# Redesigning a nanobody against a molybdopterin synthase sulfur carrier subunit

An arginine on a helix, just past a tyrosine-glycine loop, is the landmark of this site on the molybdopterin synthase sulfur carrier subunit from an unclassified alphaproteobacterium. The site also takes in an aspartate-rich loop and the C-terminal tail. All structures and binding changes here were computed from modelled interfaces, and none was measured.

Target sequence: MNITIQFYGAFRKLGSSQRITCESPSSIAQIKSVLSSILGEGHKALIKDSVMANDTDILPNDYILMKDCTLSILPPVCGG

Starting nanobody: EVQLVESGGGLVQAGGSLRLSCVASGITDGIEDMAWYRQPPGNERDWVATILGEKRLYADSVKGRFTVSRDNAKNTLYLQMNSLEPEDTATYYCWDLDRMIWGQGTLVTVSS

Predicted complex (target, then binder):
């Protein structure tokens, strides 16, 4: 399946979006792993702690994707 | 240096409305991707709403009651809060997702 990841927040410095190809089904955690491989070692921590969302909801790392979709990646929230 | 300053908090009766503002100062590029969080007394900071470009995302507990918006000409983020409940009592913080900075917070107290 093909996943388009739109970049928001601090991720905007890396581009506007990234398309990835992965097996169906895949978890959000697996999508993050693929993205880390594409973007490189220097971004692994930022991606690991990132927040993924669809058009309406925040998606946890164990959320399962079954088909092509568009996701939004957001930077982690630092504690105050 | 960029700073975020929230305002508009106060004491309100259940069923009432408030509009919170978060003004960004020291900005050269404007605000873009922003969020609201809240910290109830004695609890952790919880997500409320996020604005990403044209997208708006809401926590289930506030959907239909709260609206996030942005005025780029004023570098200001808004949270319109309607049908307020005592459970909405918290310090509300804005968060800039691009710069990864917090505001100082504004206290909202909803009495029954």
């Amino acid at each position: 399946m093909n996943i388009t990841i739109q970049f928001y927040g601090a991720f905007r410095k890396l581009g506007s979006s990234q398309r990835i190809t992965c097996e169906s089904p895949s978890s959000i955690a697996q999508i993050k792993s693929v993205l880390s491989s594409i973007l490189g070692e220097g971004h692994k921590a930022l991606i690991k702690d990132s927040v993924m969302a669809n058009d309406t909801d925040i998606l946890p790392n164990d959320y399962i994707l079954m088909k092509d979709c568009t996701l939004s990646i957001l930077p982690p929230v630092c504690g105050g | 240096e960029v700073q975020l300053v929230e305002s508009g908090g106060g004491l309100v009766q259940a069923g009432g409305s408030l509009r919170l503002s978060c003004v960004a100062s020291g900005i050269t590029d404007g605000i873009e991707d922003m969020a609201w969080y809240r910290q109830p007394p004695g609890n952790e900071r919880d997500w409320v709403a996020t604005i990403l470009g044209e997208k708006r995302l809401y926590a289930d507990s506030v959907k239909g009651r709260f609206t996030v918006s942005r005025d780029n000409a004023k570098n200001t983020l808004y949270l319109q809060m309607n049908s307020l409940e005592p459970e909405d009592t918290a310090t509300y913080y804005c968060w800039d997702l691009d710069r990864m900075i917090w505001g100082q917070g504004t206290l909202v107290t909803v009495s029954s």

Numbering is sequential along each chain, with no antibody scheme applied. Substitutions were always in the nanobody, and each candidate was built from and compared with the best design so far.

## The Arg12 region and its neighbours

Asp33Ser, in CDR1, was predicted to be strongly deleterious. Asp33 had rested against the target's Tyr8 and Gly9, hydrogen-bonded to the Gly9 backbone and formed a salt bridge with Arg12. Serine is shorter and uncharged, so it probably could not do these jobs, though the candidate gave no reliable binding geometry to inspect.

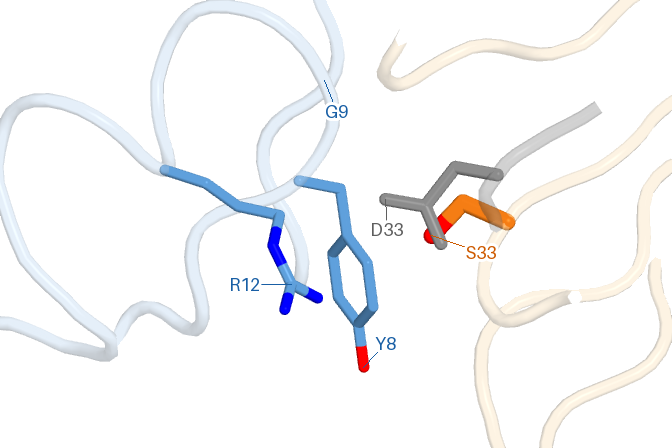
Asp33Ser beside target Tyr8, Gly9 and Arg12, with the old side chain gray, the new one orange and target residues blue. Throughout, dashed lines are the polar contacts of just the one model drawn; a bond that most other predictions lack is treated as absent in the text.

Leu52Gln in CDR2, with Trp95Ile and Asp98Pro in CDR3, was also predicted to be strongly deleterious. Leu52 had covered the target's Tyr8 and Leu74, Trp95 had lain against Val77 and Cys78, and Asp98 had hydrogen-bonded to the Gly9 backbone. The complex could not be modelled with confidence, and no single substitution could be blamed.

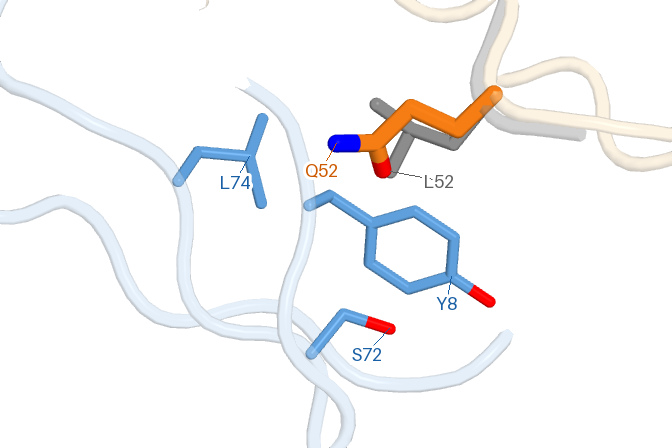
Leu52Gln, overlaid on the earlier design's pose, near target Tyr8, Ser72 and Leu74.

Lys55Thr with Trp95Ala was predicted to be deleterious. In CDR2, Lys55 had hydrogen-bonded to the target's Gln6 and Ser72 and paired with its Asp55, whereas the short, neutral threonine found no lasting partner. Ala95 kept Val77 but lost Cys78, and the nanobody's Trp102 lost its hydrogen bond to the Cys78 backbone. Either substitution could have been costly.

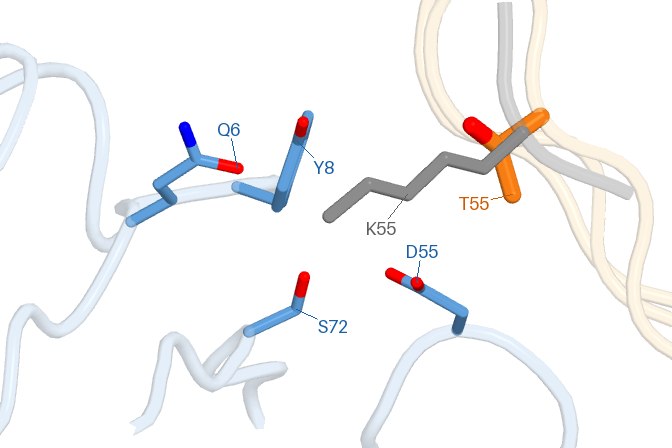
Lys55Thr with target Gln6, Tyr8, Asp55 and Ser72.

## CDR3 between the helix and the tail

For Leu97His, the prediction was deleterious. Histidine kept leucine's backbone hydrogen bond to target Ala10 and its contacts with Leu74 and Pro75. The nanobody's Met100 lost Ala10 and Pro76, however, while Trp102 gained Gly79. A small polar ring may have suited this nonpolar patch poorly.

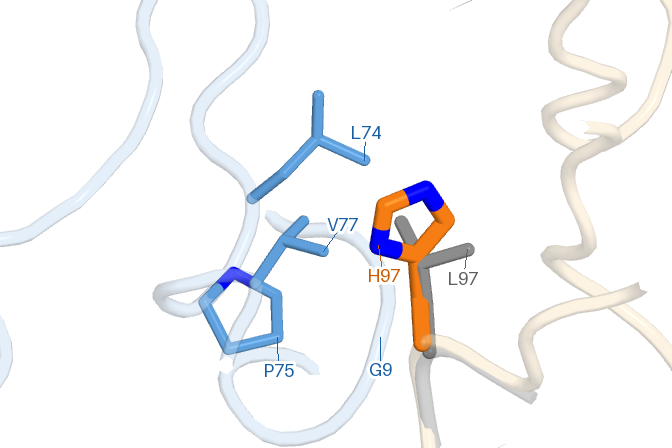
Leu97His among target Gly9, Leu74, Pro75 and Val77.

Leu52Ile with Asp98Tyr was predicted to be beneficial, and both were carried forward. Ile52 touched the target's Tyr8 and Leu74, as leucine had. Tyr98 gave up aspartate's hydrogen bond but spread over Gly9, Arg12 and Lys13. An aromatic ring can lie well along arginine and lysine side chains, a plausible source of the gain, although neither substitution was tried alone.

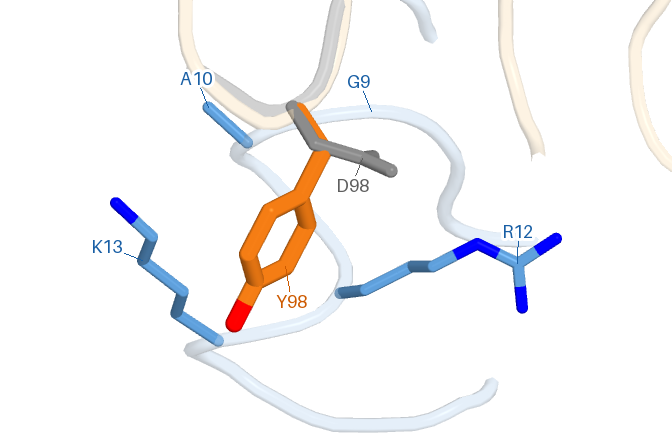
Asp98Tyr with target Gly9, Ala10, Arg12 and Lys13.

Leu97Tyr was predicted to be beneficial and joined the best design so far. Its partners on the target remained Ala10, Leu74 and Pro75. Elsewhere, framework Arg45 reached the target's Gly80 and Trp95 lost Cys78. Tyrosine may have covered the patch more fully than leucine or histidine, but the contacts alone did not explain the difference.

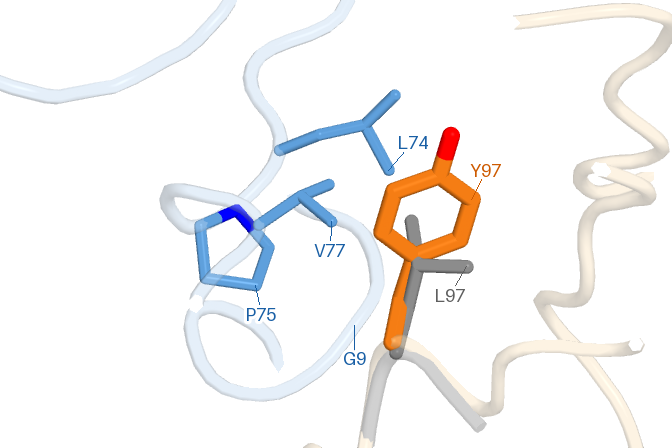
Leu97Tyr among target Gly9, Leu74, Pro75 and Val77.

## CDR2 and the aspartate-rich loop

Together, Glu32Leu, Thr50Ile and Leu57Phe were predicted to be beneficial, and all were kept. Leu57 had touched only the target's Thr56, whereas Phe57 lay across Ala53, Asp55, Thr56, Asp57 and Ile58. Ile50 brushed Leu74, as threonine had, and also Ile58. Leu32 made no stable contact, giving up a salt bridge to Arg12. Target Asp57 lost both its salt bridge with the nanobody's Lys63 and its unfavorable closeness to Asp60. The broad phenylalanine contact was the likeliest contributor, though the three effects could not be separated.

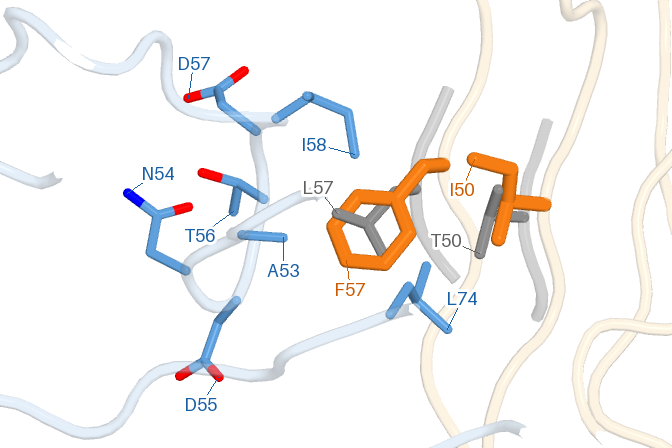
Leu57Phe and Thr50Ile with the target's Ala53 to Ile58 stretch and Leu74.

Phe57Glu was predicted to be strongly deleterious. The ring's broad contact shrank to a graze of target Asp55, and a new contact between the nanobody's Tyr97 and Val77 did not compensate. Glutamate offered less nonpolar surface and was probably repelled by the loop's aspartates.

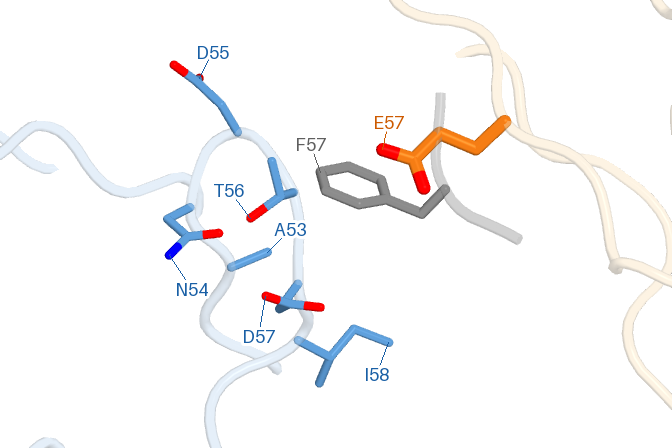
Phe57Glu with the target's Ala53 to Ile58 stretch.

## The Tyr8 and Arg12 face

The combination of Ile31Asp, Ile52Thr and Gly53Leu was predicted to be strongly deleterious. Ile31 had leaned on target Arg12, but aspartate made no consistent contact despite its complementary charge. Thr52 kept Tyr8 and lost Leu74. Gly53 had skimmed Tyr8 and Arg12, and leucine skimmed only Arg12. The nanobody's Lys55 also lost its bond to Gln6. Reduced nonpolar coverage was one possible cause.

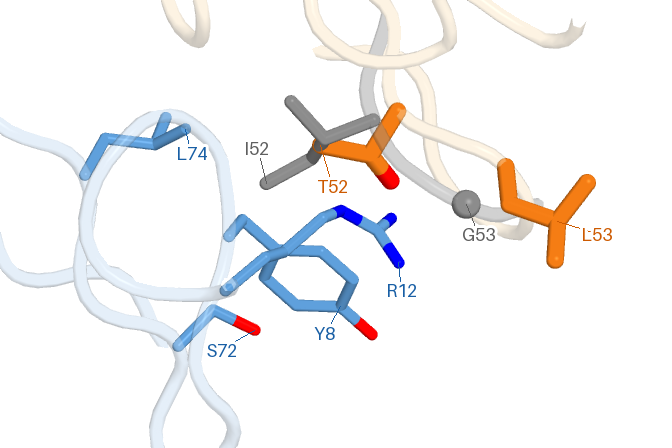
Ile52Thr and Gly53Leu with target Tyr8, Arg12, Ser72 and Leu74.

Ile31Lys, Asp33Glu and Tyr98Gly together drew a strongly deleterious prediction. Lys31 put a positive charge beside target Arg12, and Gly98 lost the ring's contacts with Arg12 and Lys13. Glu33 kept the salt bridge and the Gly9 hydrogen bond but left Tyr8. Hydrogen bonds from Lys55 to Gln6 and Ser72, and from Tyr97 to Ala10, also disappeared. Repulsion and lost packing may both have contributed.

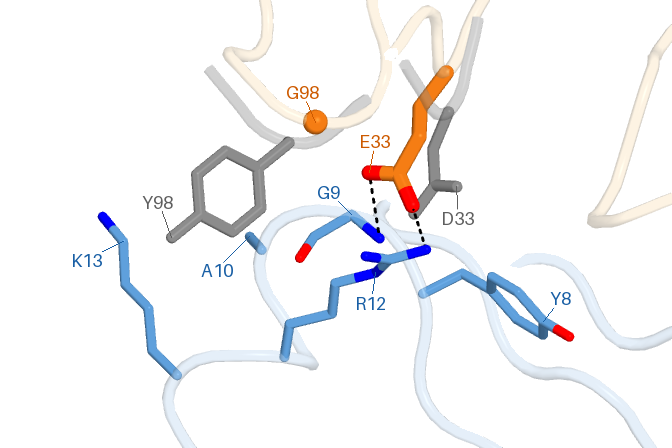
Asp33Glu and Tyr98Gly with target Tyr8, Gly9, Ala10, Arg12 and Lys13.

## The acidic loop and the Leu74 patch

Phe57Asn was predicted to be strongly deleterious. In place of the ring's reach along the target loop, asparagine only brushed Thr56, and framework Trp47 lost the target's Ile58. Since asparagine is neutral, this suggested that losing the ring was costly even without glutamate's charge.

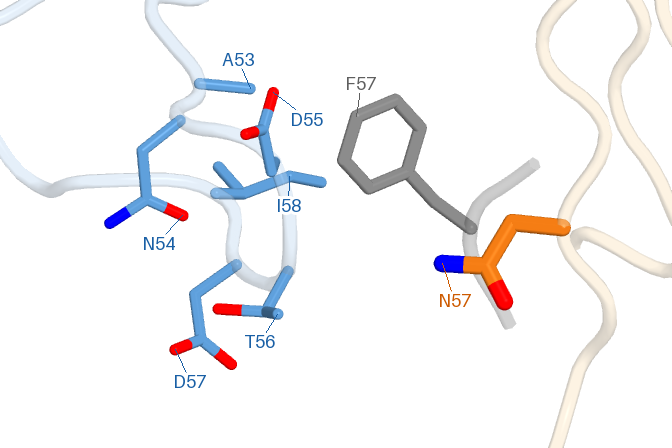
Phe57Asn with the target's Ala53 to Ile58 stretch.

Asp33Glu with the reversions Ile52Leu and Tyr97Leu was predicted to be strongly deleterious. Glu33 again held its bonds to target Gly9 and Arg12, and Leu52 kept Tyr8 and Leu74. Leu97 lost Leu74, while Trp102 lost Val77 and its bond to Cys78. The loosened hold on the tail may have mattered, and glutamate's own effect remained unresolved.

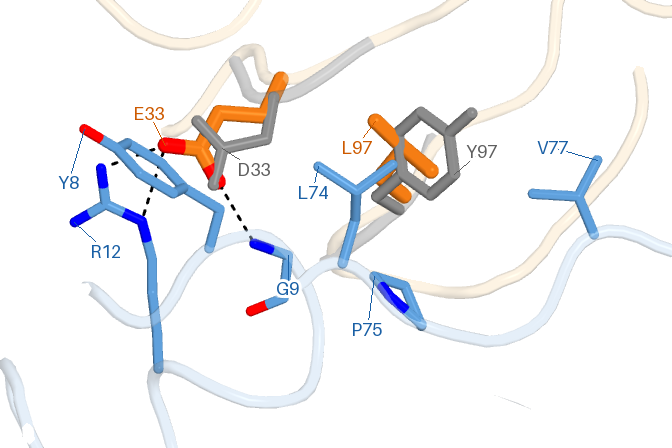
Asp33Glu and Tyr97Leu with target Tyr8, Gly9, Arg12, Leu74, Pro75 and Val77.

Reverting Ile52Leu, Phe57Leu and Tyr97Leu together was predicted to be strongly deleterious. Leu52 and Leu97 kept their predecessors' target partners, but Leu57 reached only Thr56. The nanobody's Trp95 and Trp102 both lost Val77, the bond to Cys78 broke, and Asp60 again approached target Asp57. This fitted a preference for the larger aromatic residues, without isolating either.

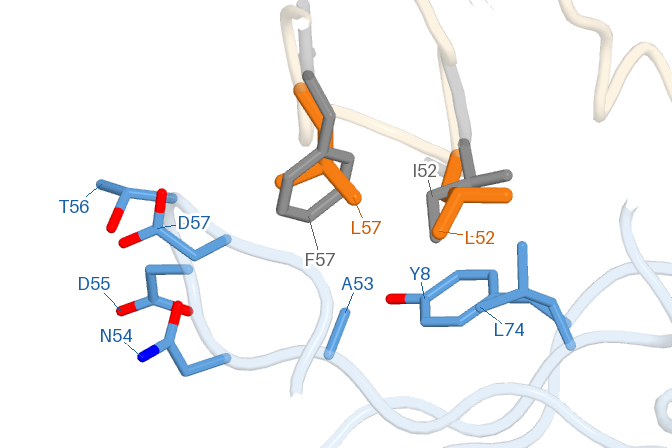
Phe57Leu and Ile52Leu with target Tyr8, Ala53 to Asp57, and Leu74.

## CDR1 at Gly9 and Arg12

Asp33Gln was predicted to be strongly deleterious. Glutamine retained target Tyr8 and the Gly9 hydrogen bond, but could not form the Arg12 salt bridge. The disturbance extended to CDR3, where Tyr97 lost its bond to Ala10 and Tyr98 lost Gly9 and Lys13.

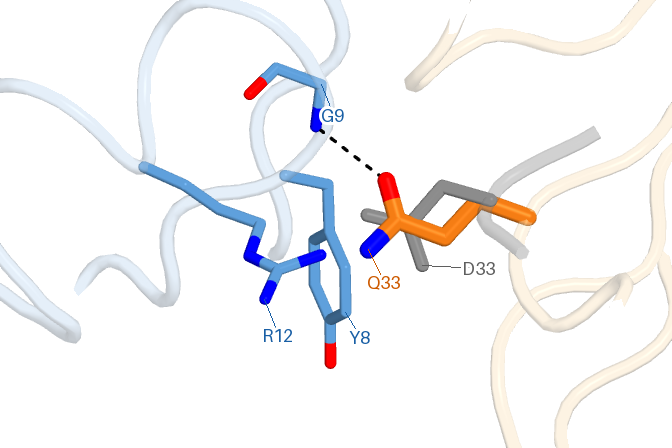
Asp33Gln beside target Tyr8, Gly9 and Arg12.

Asp33Asn, too, was predicted to be strongly deleterious. Nearly identical to aspartate in shape, asparagine kept the target's Tyr8 and Gly9, including the hydrogen bond, and even added Leu74. The Arg12 salt bridge was gone, as was the bond from Lys55 to Gln6. Alongside serine and glutamine, this pointed to the negative charge as the key property.

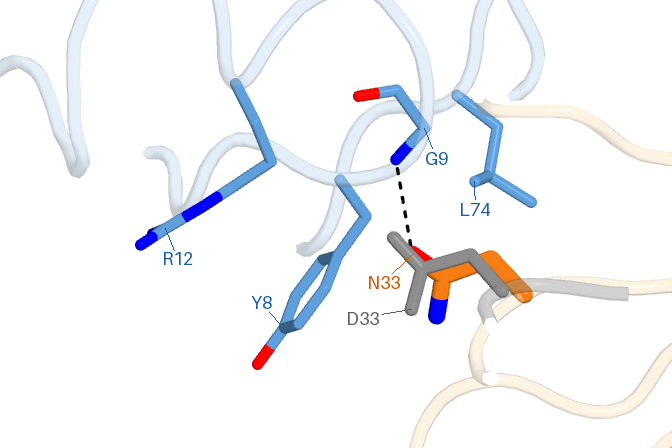
Asp33Asn beside target Tyr8, Gly9, Arg12 and Leu74.

Ile31Pro, Gly53Ser and Tyr98Ile were jointly predicted to be deleterious. Pro31 lost isoleucine's contact with target Arg12, while Ser53 settled against Tyr8. Ile98 kept Gly9 and Arg12 but missed Lys13. Thinner coverage of the helix probably outweighed what serine added.

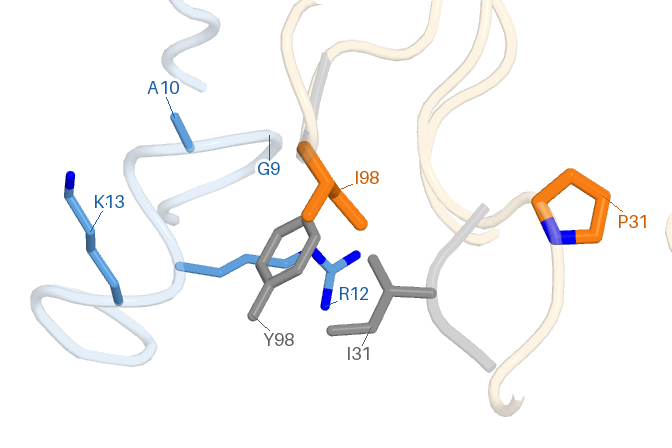
Tyr98Ile and Ile31Pro with target Gly9, Ala10, Arg12 and Lys13.

## The whole interface

The best design overall was the seventh candidate, carrying Glu32Leu, Thr50Ile, Leu52Ile, Leu57Phe, Leu97Tyr and Asp98Tyr. Its interface was modelled with confidence, and it was predicted to bind far better than the starting nanobody.

Final sequence: EVQLVESGGGLVQAGGSLRLSCVASGITDGILDMAWYRQPPGNERDWVAIIIGEKRFYADSVKGRFTVSRDNAKNTLYLQMNSLEPEDTATYYCWDYYRMIWGQGTLVTVSS

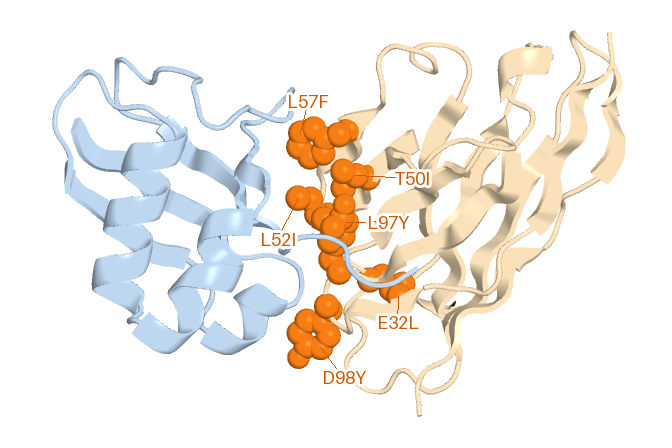
The final complex, with the target pale blue, the nanobody pale orange and side chains that differ from the start as orange spheres.

The predictions most clearly favored three nanobody residues: aspartate at 33 to engage target Gly9 and Arg12, phenylalanine at 57 to span the acidic loop, and tyrosine at 97 over Leu74 and Pro75. Evidence from combined substitutions also favored tyrosine at 98 along Arg12 and Lys13, nonpolar side chains at 31 and 52, lysine at 55 for Gln6, Ser72 and Asp55, and tryptophan at 95 beside Val77. Trp102, never varied, helped hold the tail in the model.

The predictions disfavored neutral replacements at 33, glutamate or asparagine at 57 and histidine at 97, and less certainly a positive charge beside Arg12. Despite its many charges, this target appeared to want a few well-placed salt bridges surrounded by broad aromatic contact.